Nanobody variants against a CdiI immunity protein

The target is a CdiI immunity protein domain-containing protein from Pseudomonadota, with the sequence: MEKFELSKLEYPAMREELISYLEGLSSVDYQYNAWVSRANPDIGYDEFNYAVHFLYDDTDLANDPRSWIGIVLRGESEVAAISDVVNSIDRVFDKYGTCLTDAEYLTKPEWVDVVESSKRALIMFSQMLSF

The starting nanobody, numbered sequentially along its chain, is: QVQLQESGGGLVQAGGSLRLSCAASGGLLILSLSGWFRQAPGKEREFVAASNRGGNYTYYADSVRGRFTISRDNAKNTVYLEMNSLKPEDTAVYYCAASLFLSYSGSRPSDYDFWGQGTQVTVSS

A model of the two together, with the target as the first chain:
Amino acid sequence: MEKFELSKLEYPAMREELISYLEGLSSVDYQYNAWVSRANPDIGYDEFNYAVHFLYDDTDLANDPRSWIGIVLRGESEVAAISDVVNSIDRVFDKYGTCLTDAEYLTKPEWVDVVESSKRALIMFSQMLSF
Amino acid sequence: QVQLQESGGGLVQAGGSLRLSCAASGGLLILSLSGWFRQAPGKEREFVAASNRGGNYTYYADSVRGRFTISRDNAKNTVYLEMNSLKPEDTAVYYCAASLFLSYSGSRPSDYDFWGQGTQVTVSS
Repeated sequence: MEKFELSKLEYPAMREELISYLEGLSSVDYQYNAWVSRANPDIGYDEFNYAVHFLYDDTDLANDPRSWIGIVLRGESEVAAISDVVNSIDRVFDKYGTCLTDAEYLTKPEWVDVVESSKRALIMFSQMLSF
Repeated sequence: QVQLQESGGGLVQAGGSLRLSCAASGGLLILSLSGWFRQAPGKEREFVAASNRGGNYTYYADSVRGRFTISRDNAKNTVYLEMNSLKPEDTAVYYCAASLFLSYSGSRPSDYDFWGQGTQVTVSS
């Protein structure tokens, strides 16, 4: 399978949007303060559902991430990382449904898997090819 | 290893302006959280400003709010601190800091994994 240089991806702005969702999904501290409490006016509005819509609806990353190689993803390692994130979200949705509040999702034991898979994905996305 | 290098410090008269730069190098493309701290002689290191990679989350210490602006150039992996209306009380060594992961405030030194060596800013009266 092809592996693409970052500069050759067709939709770099969409990749930046994906990275922004991985950043949010990887930090419980951020999630509580940006999605739930919103006590700091310097923090822009955000919610879990923005990441869900991007992964499941605006793109086909949740269903067919391989079709995004060369467009948003660099190769199979990033496909695997995104698949792990999606699978962790799927497990939460399978158990608790899709209609909980963000605060309620944060309380679920399985939420840790969403966070940890997202951290691994962010690390994968952050690596330079020349290493 | 991620390395952070500050530049742009110096001597300036009260009321003047400086722009500090912090360039990141060393193997990672994404530093989700960036911050500026400062330390005057005999004092503890204090928070100045923080921002995320997307630029929609910024925090400023109350002492600099309205005078200082944090910004980023993600293509250059560089963070800036624009300092206006400088006061003698702003005299300090300024440190940039970064983390791969976000935190809510970015105001604590423990929020950051990587630190620069510092650049001196001196504001004369």

All structures and effects on binding described here are computed predictions, not laboratory measurements.

The first variant changes the binder's Tyr57 to Gln in CDR2, where the tyrosine rests against the target's Ile43. Predicted binding is about the same, so the starting design remains the running best. Glutamine still touches Ile43 and adds a hydrogen bond to the target's Tyr30, while the binder's Asn56 loses its backbone bond to the target's Gly44. Gain and loss may cancel.

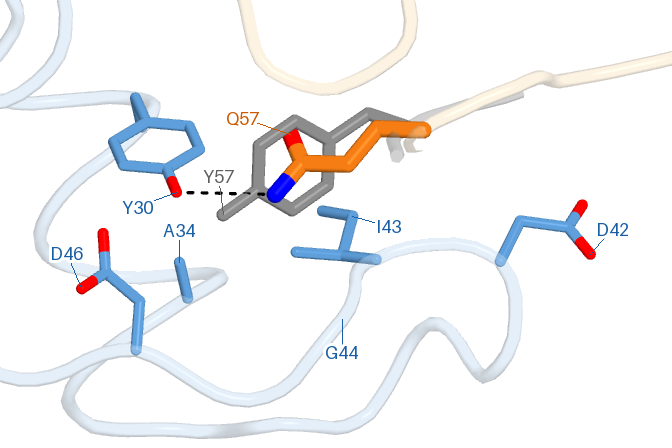
Tyr57 to Gln, with the old side chain gray, the new one orange, and target residues including Tyr30, Ile43 and Gly44 blue. Here and below, any dashes link polar atoms that lie close in one sampled model; the description keeps to bonds found in a majority of the models.

In CDR1, Leu29 to Ser replaces a residue that touches the target's Ser126, Gln127 and Met128 and forms a backbone hydrogen bond with Ser126. The modelled interaction holds level, and leucine stays. Serine keeps that bond and adds its own to the Ser126 backbone, perhaps offsetting the lost nonpolar surface.

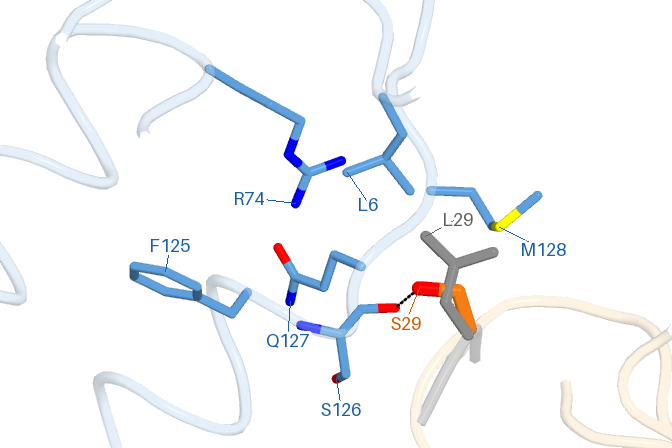
Leu29 to Ser beside the target's Ser126, Gln127 and Met128.

Ser32 to His enlarges a CDR1 residue that hydrogen-bonds to the target's helical Glu23. The variant comes out far behind in the prediction. Histidine bonds to both Glu23 and Ser126, but the binder's Leu28 and Leu29 lose packing against Ser126, and its Ile30 leaves the target's Ile19. The ring probably pushes the loop out of place.

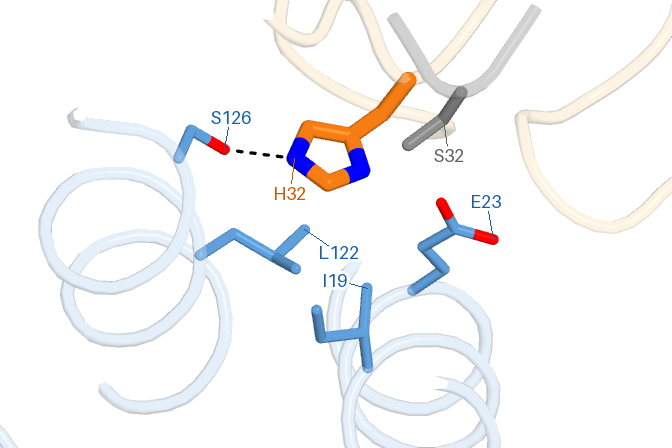
Ser32 to His among the target's Ile19, Glu23, Leu122 and Ser126.

In CDR3, Leu102 lies against the target's Glu23 and Tyr30, with its backbone bonded to Ser27. With Leu102 to Phe, predicted binding is weaker. The ring keeps Tyr30 and the backbone bond but loses Glu23, and the binder's Ile30 parts from the target's Leu122. A flat ring seems to fit less well than branched leucine.

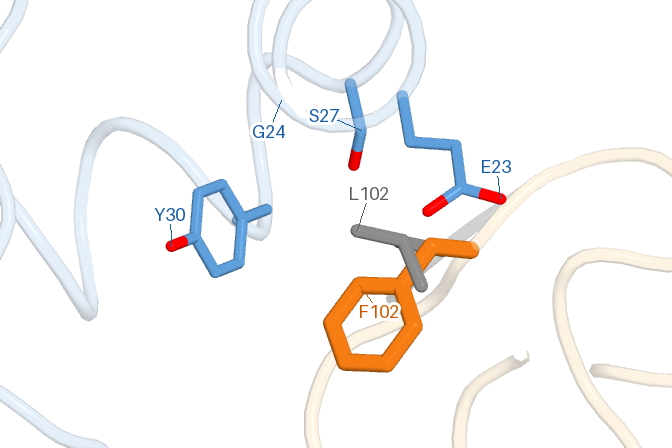
Leu102 to Phe near the target's Glu23, Ser27 and Tyr30.

Gly54 to Asn in CDR2 comes together with Ser105 to Thr in CDR3, and neither original residue consistently touches the target. The modelled interaction gets stronger, and both changes enter the running best. Asn54 reaches the target's Ser20, while Thr105 makes no lasting contact. The added contact is a plausible reason, but neither change is tried alone.

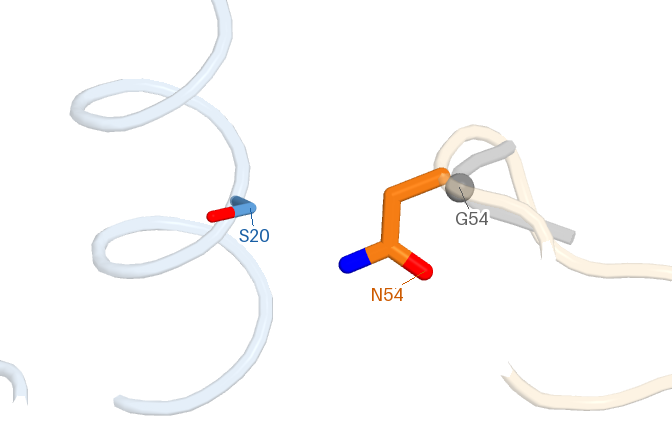
Gly54 to Asn next to the target's Ser20.

Leu28 to Ile reshapes a CDR1 side chain that leans on the target's Ser126. Predicted binding is essentially unchanged, and the running best keeps leucine. Isoleucine, equal in size and similarly nonpolar, makes the same contact.

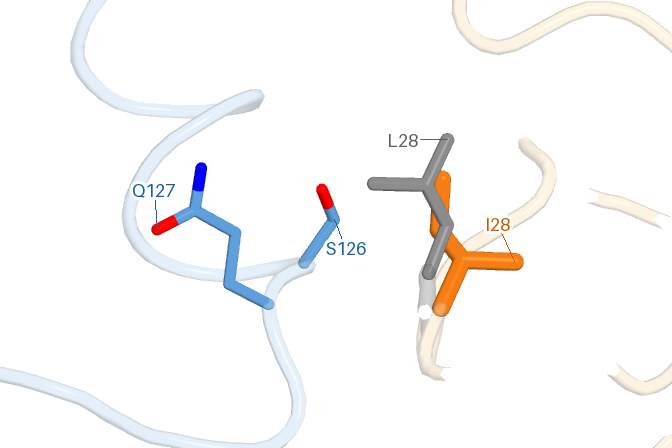
Leu28 to Ile beside the target's Ser126 and Gln127.

Asn56 to Asp puts a negative charge on the CDR2 residue whose backbone bonds to the target's Gly44. The variant comes out level in the prediction and is not kept. Aspartate loses that bond and only grazes the target's Asp42, while the binder's Arg53 and Asn54 gain hydrogen bonds to the target's Ser20. The loop may simply trade one attachment for another.

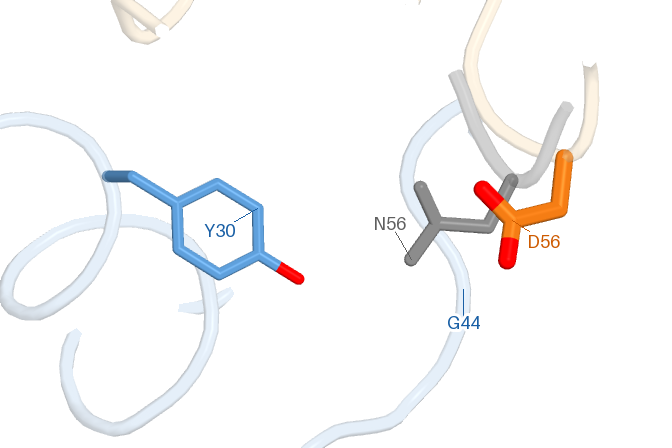
Asn56 to Asp with the target's Tyr30 and Gly44.

Ser32 to Arg offers a long, positive side chain where serine bonds to the target's acidic Glu23. Predicted binding is much weaker. The model cannot place this nanobody reliably, so there are no new contacts to interpret. Taken with histidine, the result suggests that space is too tight here for even a complementary charge to help.

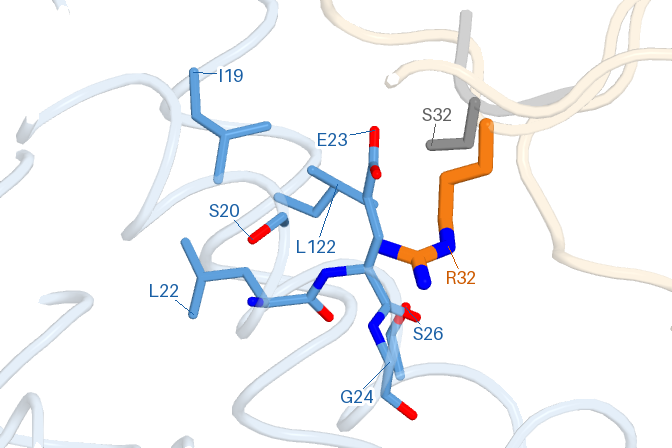
Ser32 to Arg, overlaid on the earlier design's pose, near the target's Ile19, Glu23 and Leu122.

Leu28 to Trp is paired with Tyr104 to Arg. The CDR1 leucine touches the target's Ser126, and the CDR3 tyrosine lies along the target's Asp29 and Asn33. The pair comes out behind in the prediction. Tryptophan spreads over Ile123, Ser126 and Gln127, while arginine touches Asp29 without a salt bridge and loses Asn33. Either tryptophan's bulk or the missing tyrosine ring could be responsible.

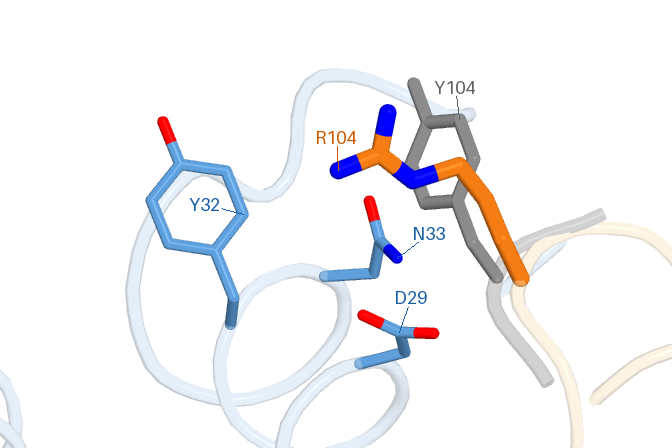
Tyr104 to Arg by the target's Asp29, Tyr32 and Asn33.

Leu100 to Asn makes a CDR3 residue polar where it meets the target's helical Ile123. The modelled interaction gets much weaker. Asparagine merely brushes Leu122 and Ile123. Although close to leucine in size, its amide is probably a poor partner for this hydrophobic patch.

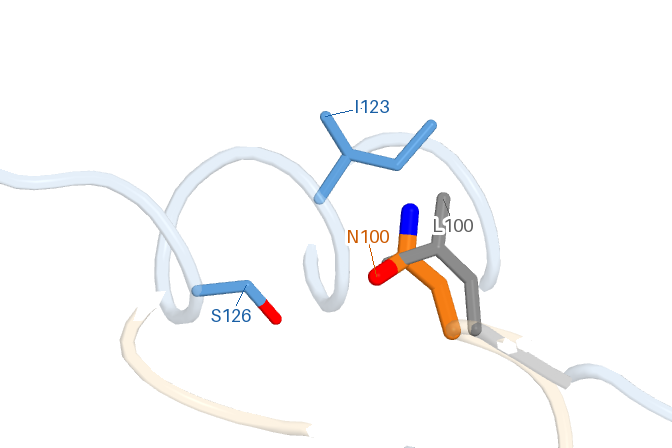
Leu100 to Asn near the target's Ile123 and Ser126.

Leu102 to Gly removes the side chain that contacts the target's Glu23 and Tyr30. Predicted binding is weaker. The backbone now bonds to the target's Ser26 as well as Ser27, but the side-chain packing is gone, the binder's Ile30 loses Ile19 and Leu122, and its Asn56 loses Gly44. Since phenylalanine also disturbs Ile30, leucine may help seat CDR1.

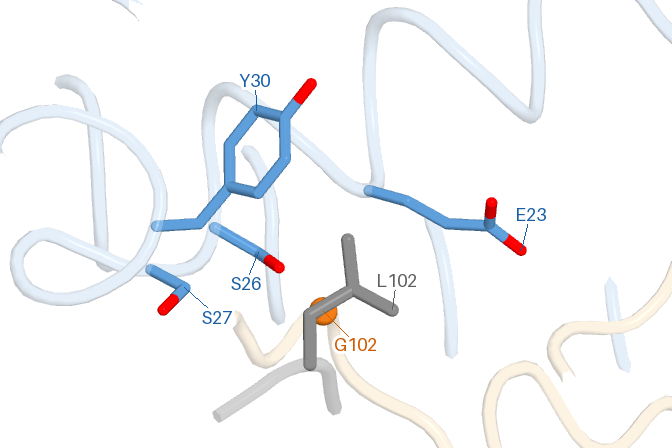
Leu102 to Gly among the target's Glu23, Ser26, Ser27 and Tyr30.

Phe101 to Met replaces the CDR3 ring that sits against the target's Lys119, Leu122 and Ile123. This variant falls far behind in the prediction. Methionine retains Lys119 and Leu122 but misses Ile123. Hydrophobicity alone appears insufficient, perhaps because a slim, flexible chain cannot cover the helix as a broad ring does.

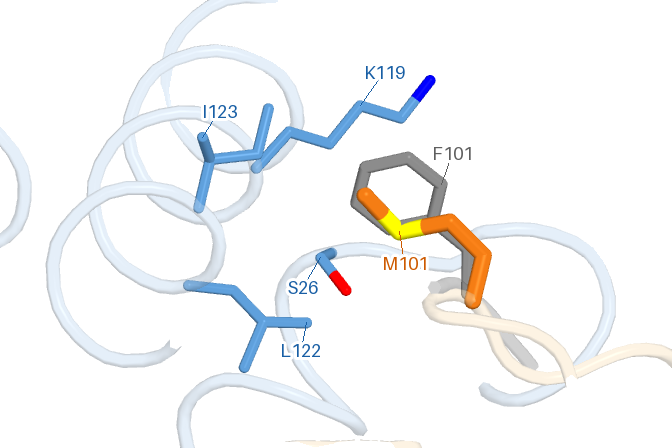
Phe101 to Met against the target's Lys119, Leu122 and Ile123.

Ile30 to Phe enlarges the CDR1 residue nestled among the target's Ile19, Leu122, Phe125 and Ser126. Predicted binding is stronger, and Phe30 joins the running best. The ring has the same partners and probably fills the space between them more fully. The binder's Arg53 and Asn54 also gain hydrogen bonds to Ser20, and Arg53 one to the Glu16 backbone, although the Ser20 bonds also appear with Asp56 for no net predicted gain.

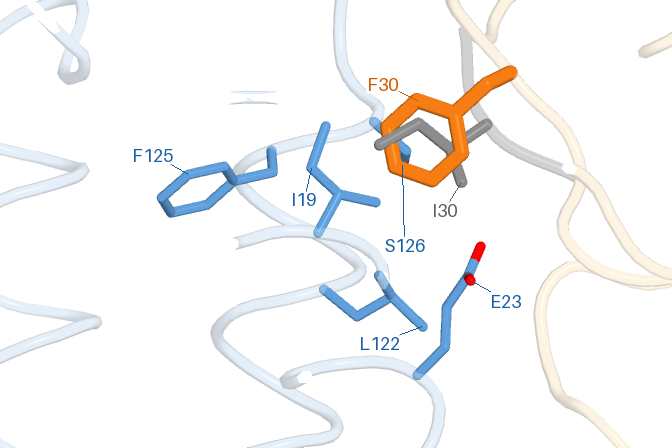
Ile30 to Phe among the target's Ile19, Leu122, Phe125 and Ser126.

Arg108 to Ser removes a charge from a CDR3 position with no persistent target contact. The modelled interaction stays about the same, and arginine is retained. Serine makes no regular contact either, consistent with a position outside the interface.

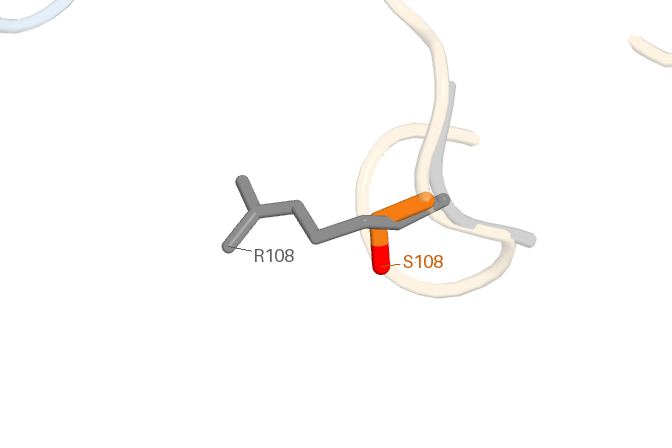
Arg108 to Ser, with no target residue close enough to be drawn.

Leu28 to Ile returns, now alongside Phe30, at the position touching the target's Ser126. It comes out ahead in the prediction and becomes the running best. Isoleucine again touches only Ser126, so the contacts do not explain the gain. Phe30 may alter how the loop accommodates it, or the difference may reflect variability in the prediction.

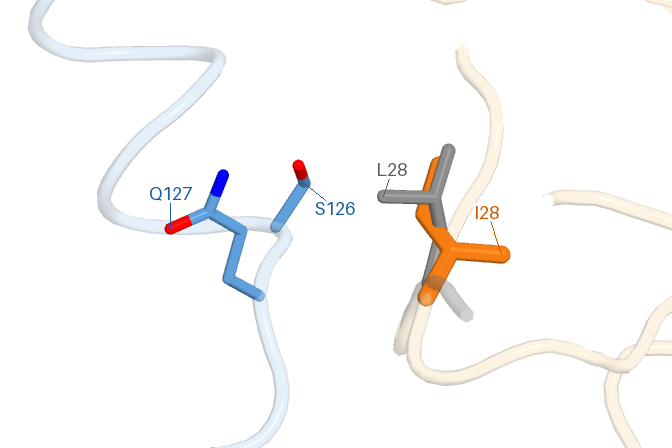
Leu28 to Ile, in the design carrying Phe30, beside the target's Ser126 and Gln127.

Phe30 to Leu and Phe101 to Leu together remove the rings that meet the target's Ile19, Leu122, Phe125 and Ser126 from CDR1, and its Lys119, Leu122 and Ile123 from CDR3. The modelled interaction gets far weaker, and no trustworthy binding arrangement emerges. The changes cannot be separated, but earlier variants also favor phenylalanine at each position, so lost hydrophobic coverage is a likely cause.

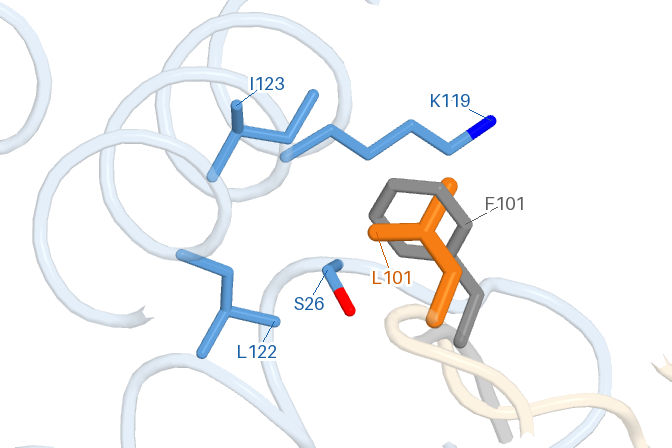
Phe101 to Leu near the target's Lys119, Leu122 and Ile123.

The best design overall carries Leu28 to Ile, Ile30 to Phe, Gly54 to Asn and Ser105 to Thr. Its predicted binding is much stronger than the starting nanobody's, and its interface is modelled with confidence.

Its sequence is: QVQLQESGGGLVQAGGSLRLSCAASGGILFLSLSGWFRQAPGKEREFVAASNRNGNYTYYADSVRGRFTISRDNAKNTVYLEMNSLKPEDTAVYYCAASLFLSYTGSRPSDYDFWGQGTQVTVSS

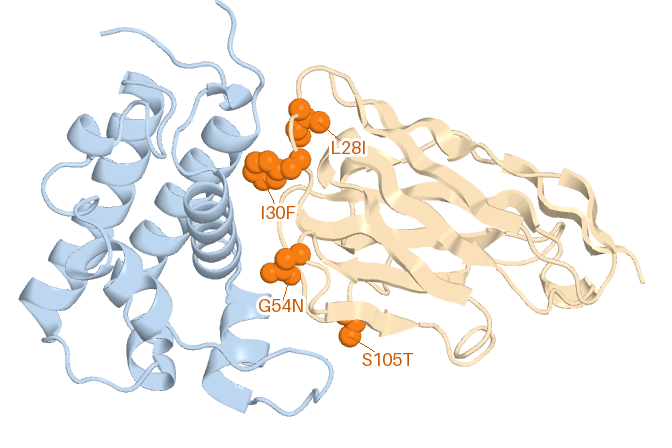
The whole final complex, with the target pale blue, the binder pale orange and side chains that differ from the start as orange spheres.

Against this target, the predictions favor close hydrophobic coverage of the helical surface formed by Ile19, Leu122, Ile123 and Phe125. The binder supplies it with aromatic rings at positions 30 and 101 and leucine at 100. They also favor leucine at binder position 102 against the target's Glu23 and Tyr30, and a small hydrogen-bonding residue at 32 facing Glu23.

Around this core, the binder's Gly27 and Leu29 form backbone bonds with the target's Met128 and Ser126, and its Arg53 makes salt bridges with Glu16 and Glu23, though arginine is never varied there. Isoleucine is preferred at binder position 28 once Phe30 is present. Asn54 and Thr105 are supported only as a pair, and neither has a steady contact in the final model. Binder positions 29, 56, 57 and 108 tolerate the substitutions tried.

The predictions argue against bulk at binder position 32, a polar residue at 100, loss of the ring at 101, glycine or phenylalanine at 102, and Trp28 combined with Arg104. They do not favor extra hydrogen bonds that come at the expense of the hydrophobic core.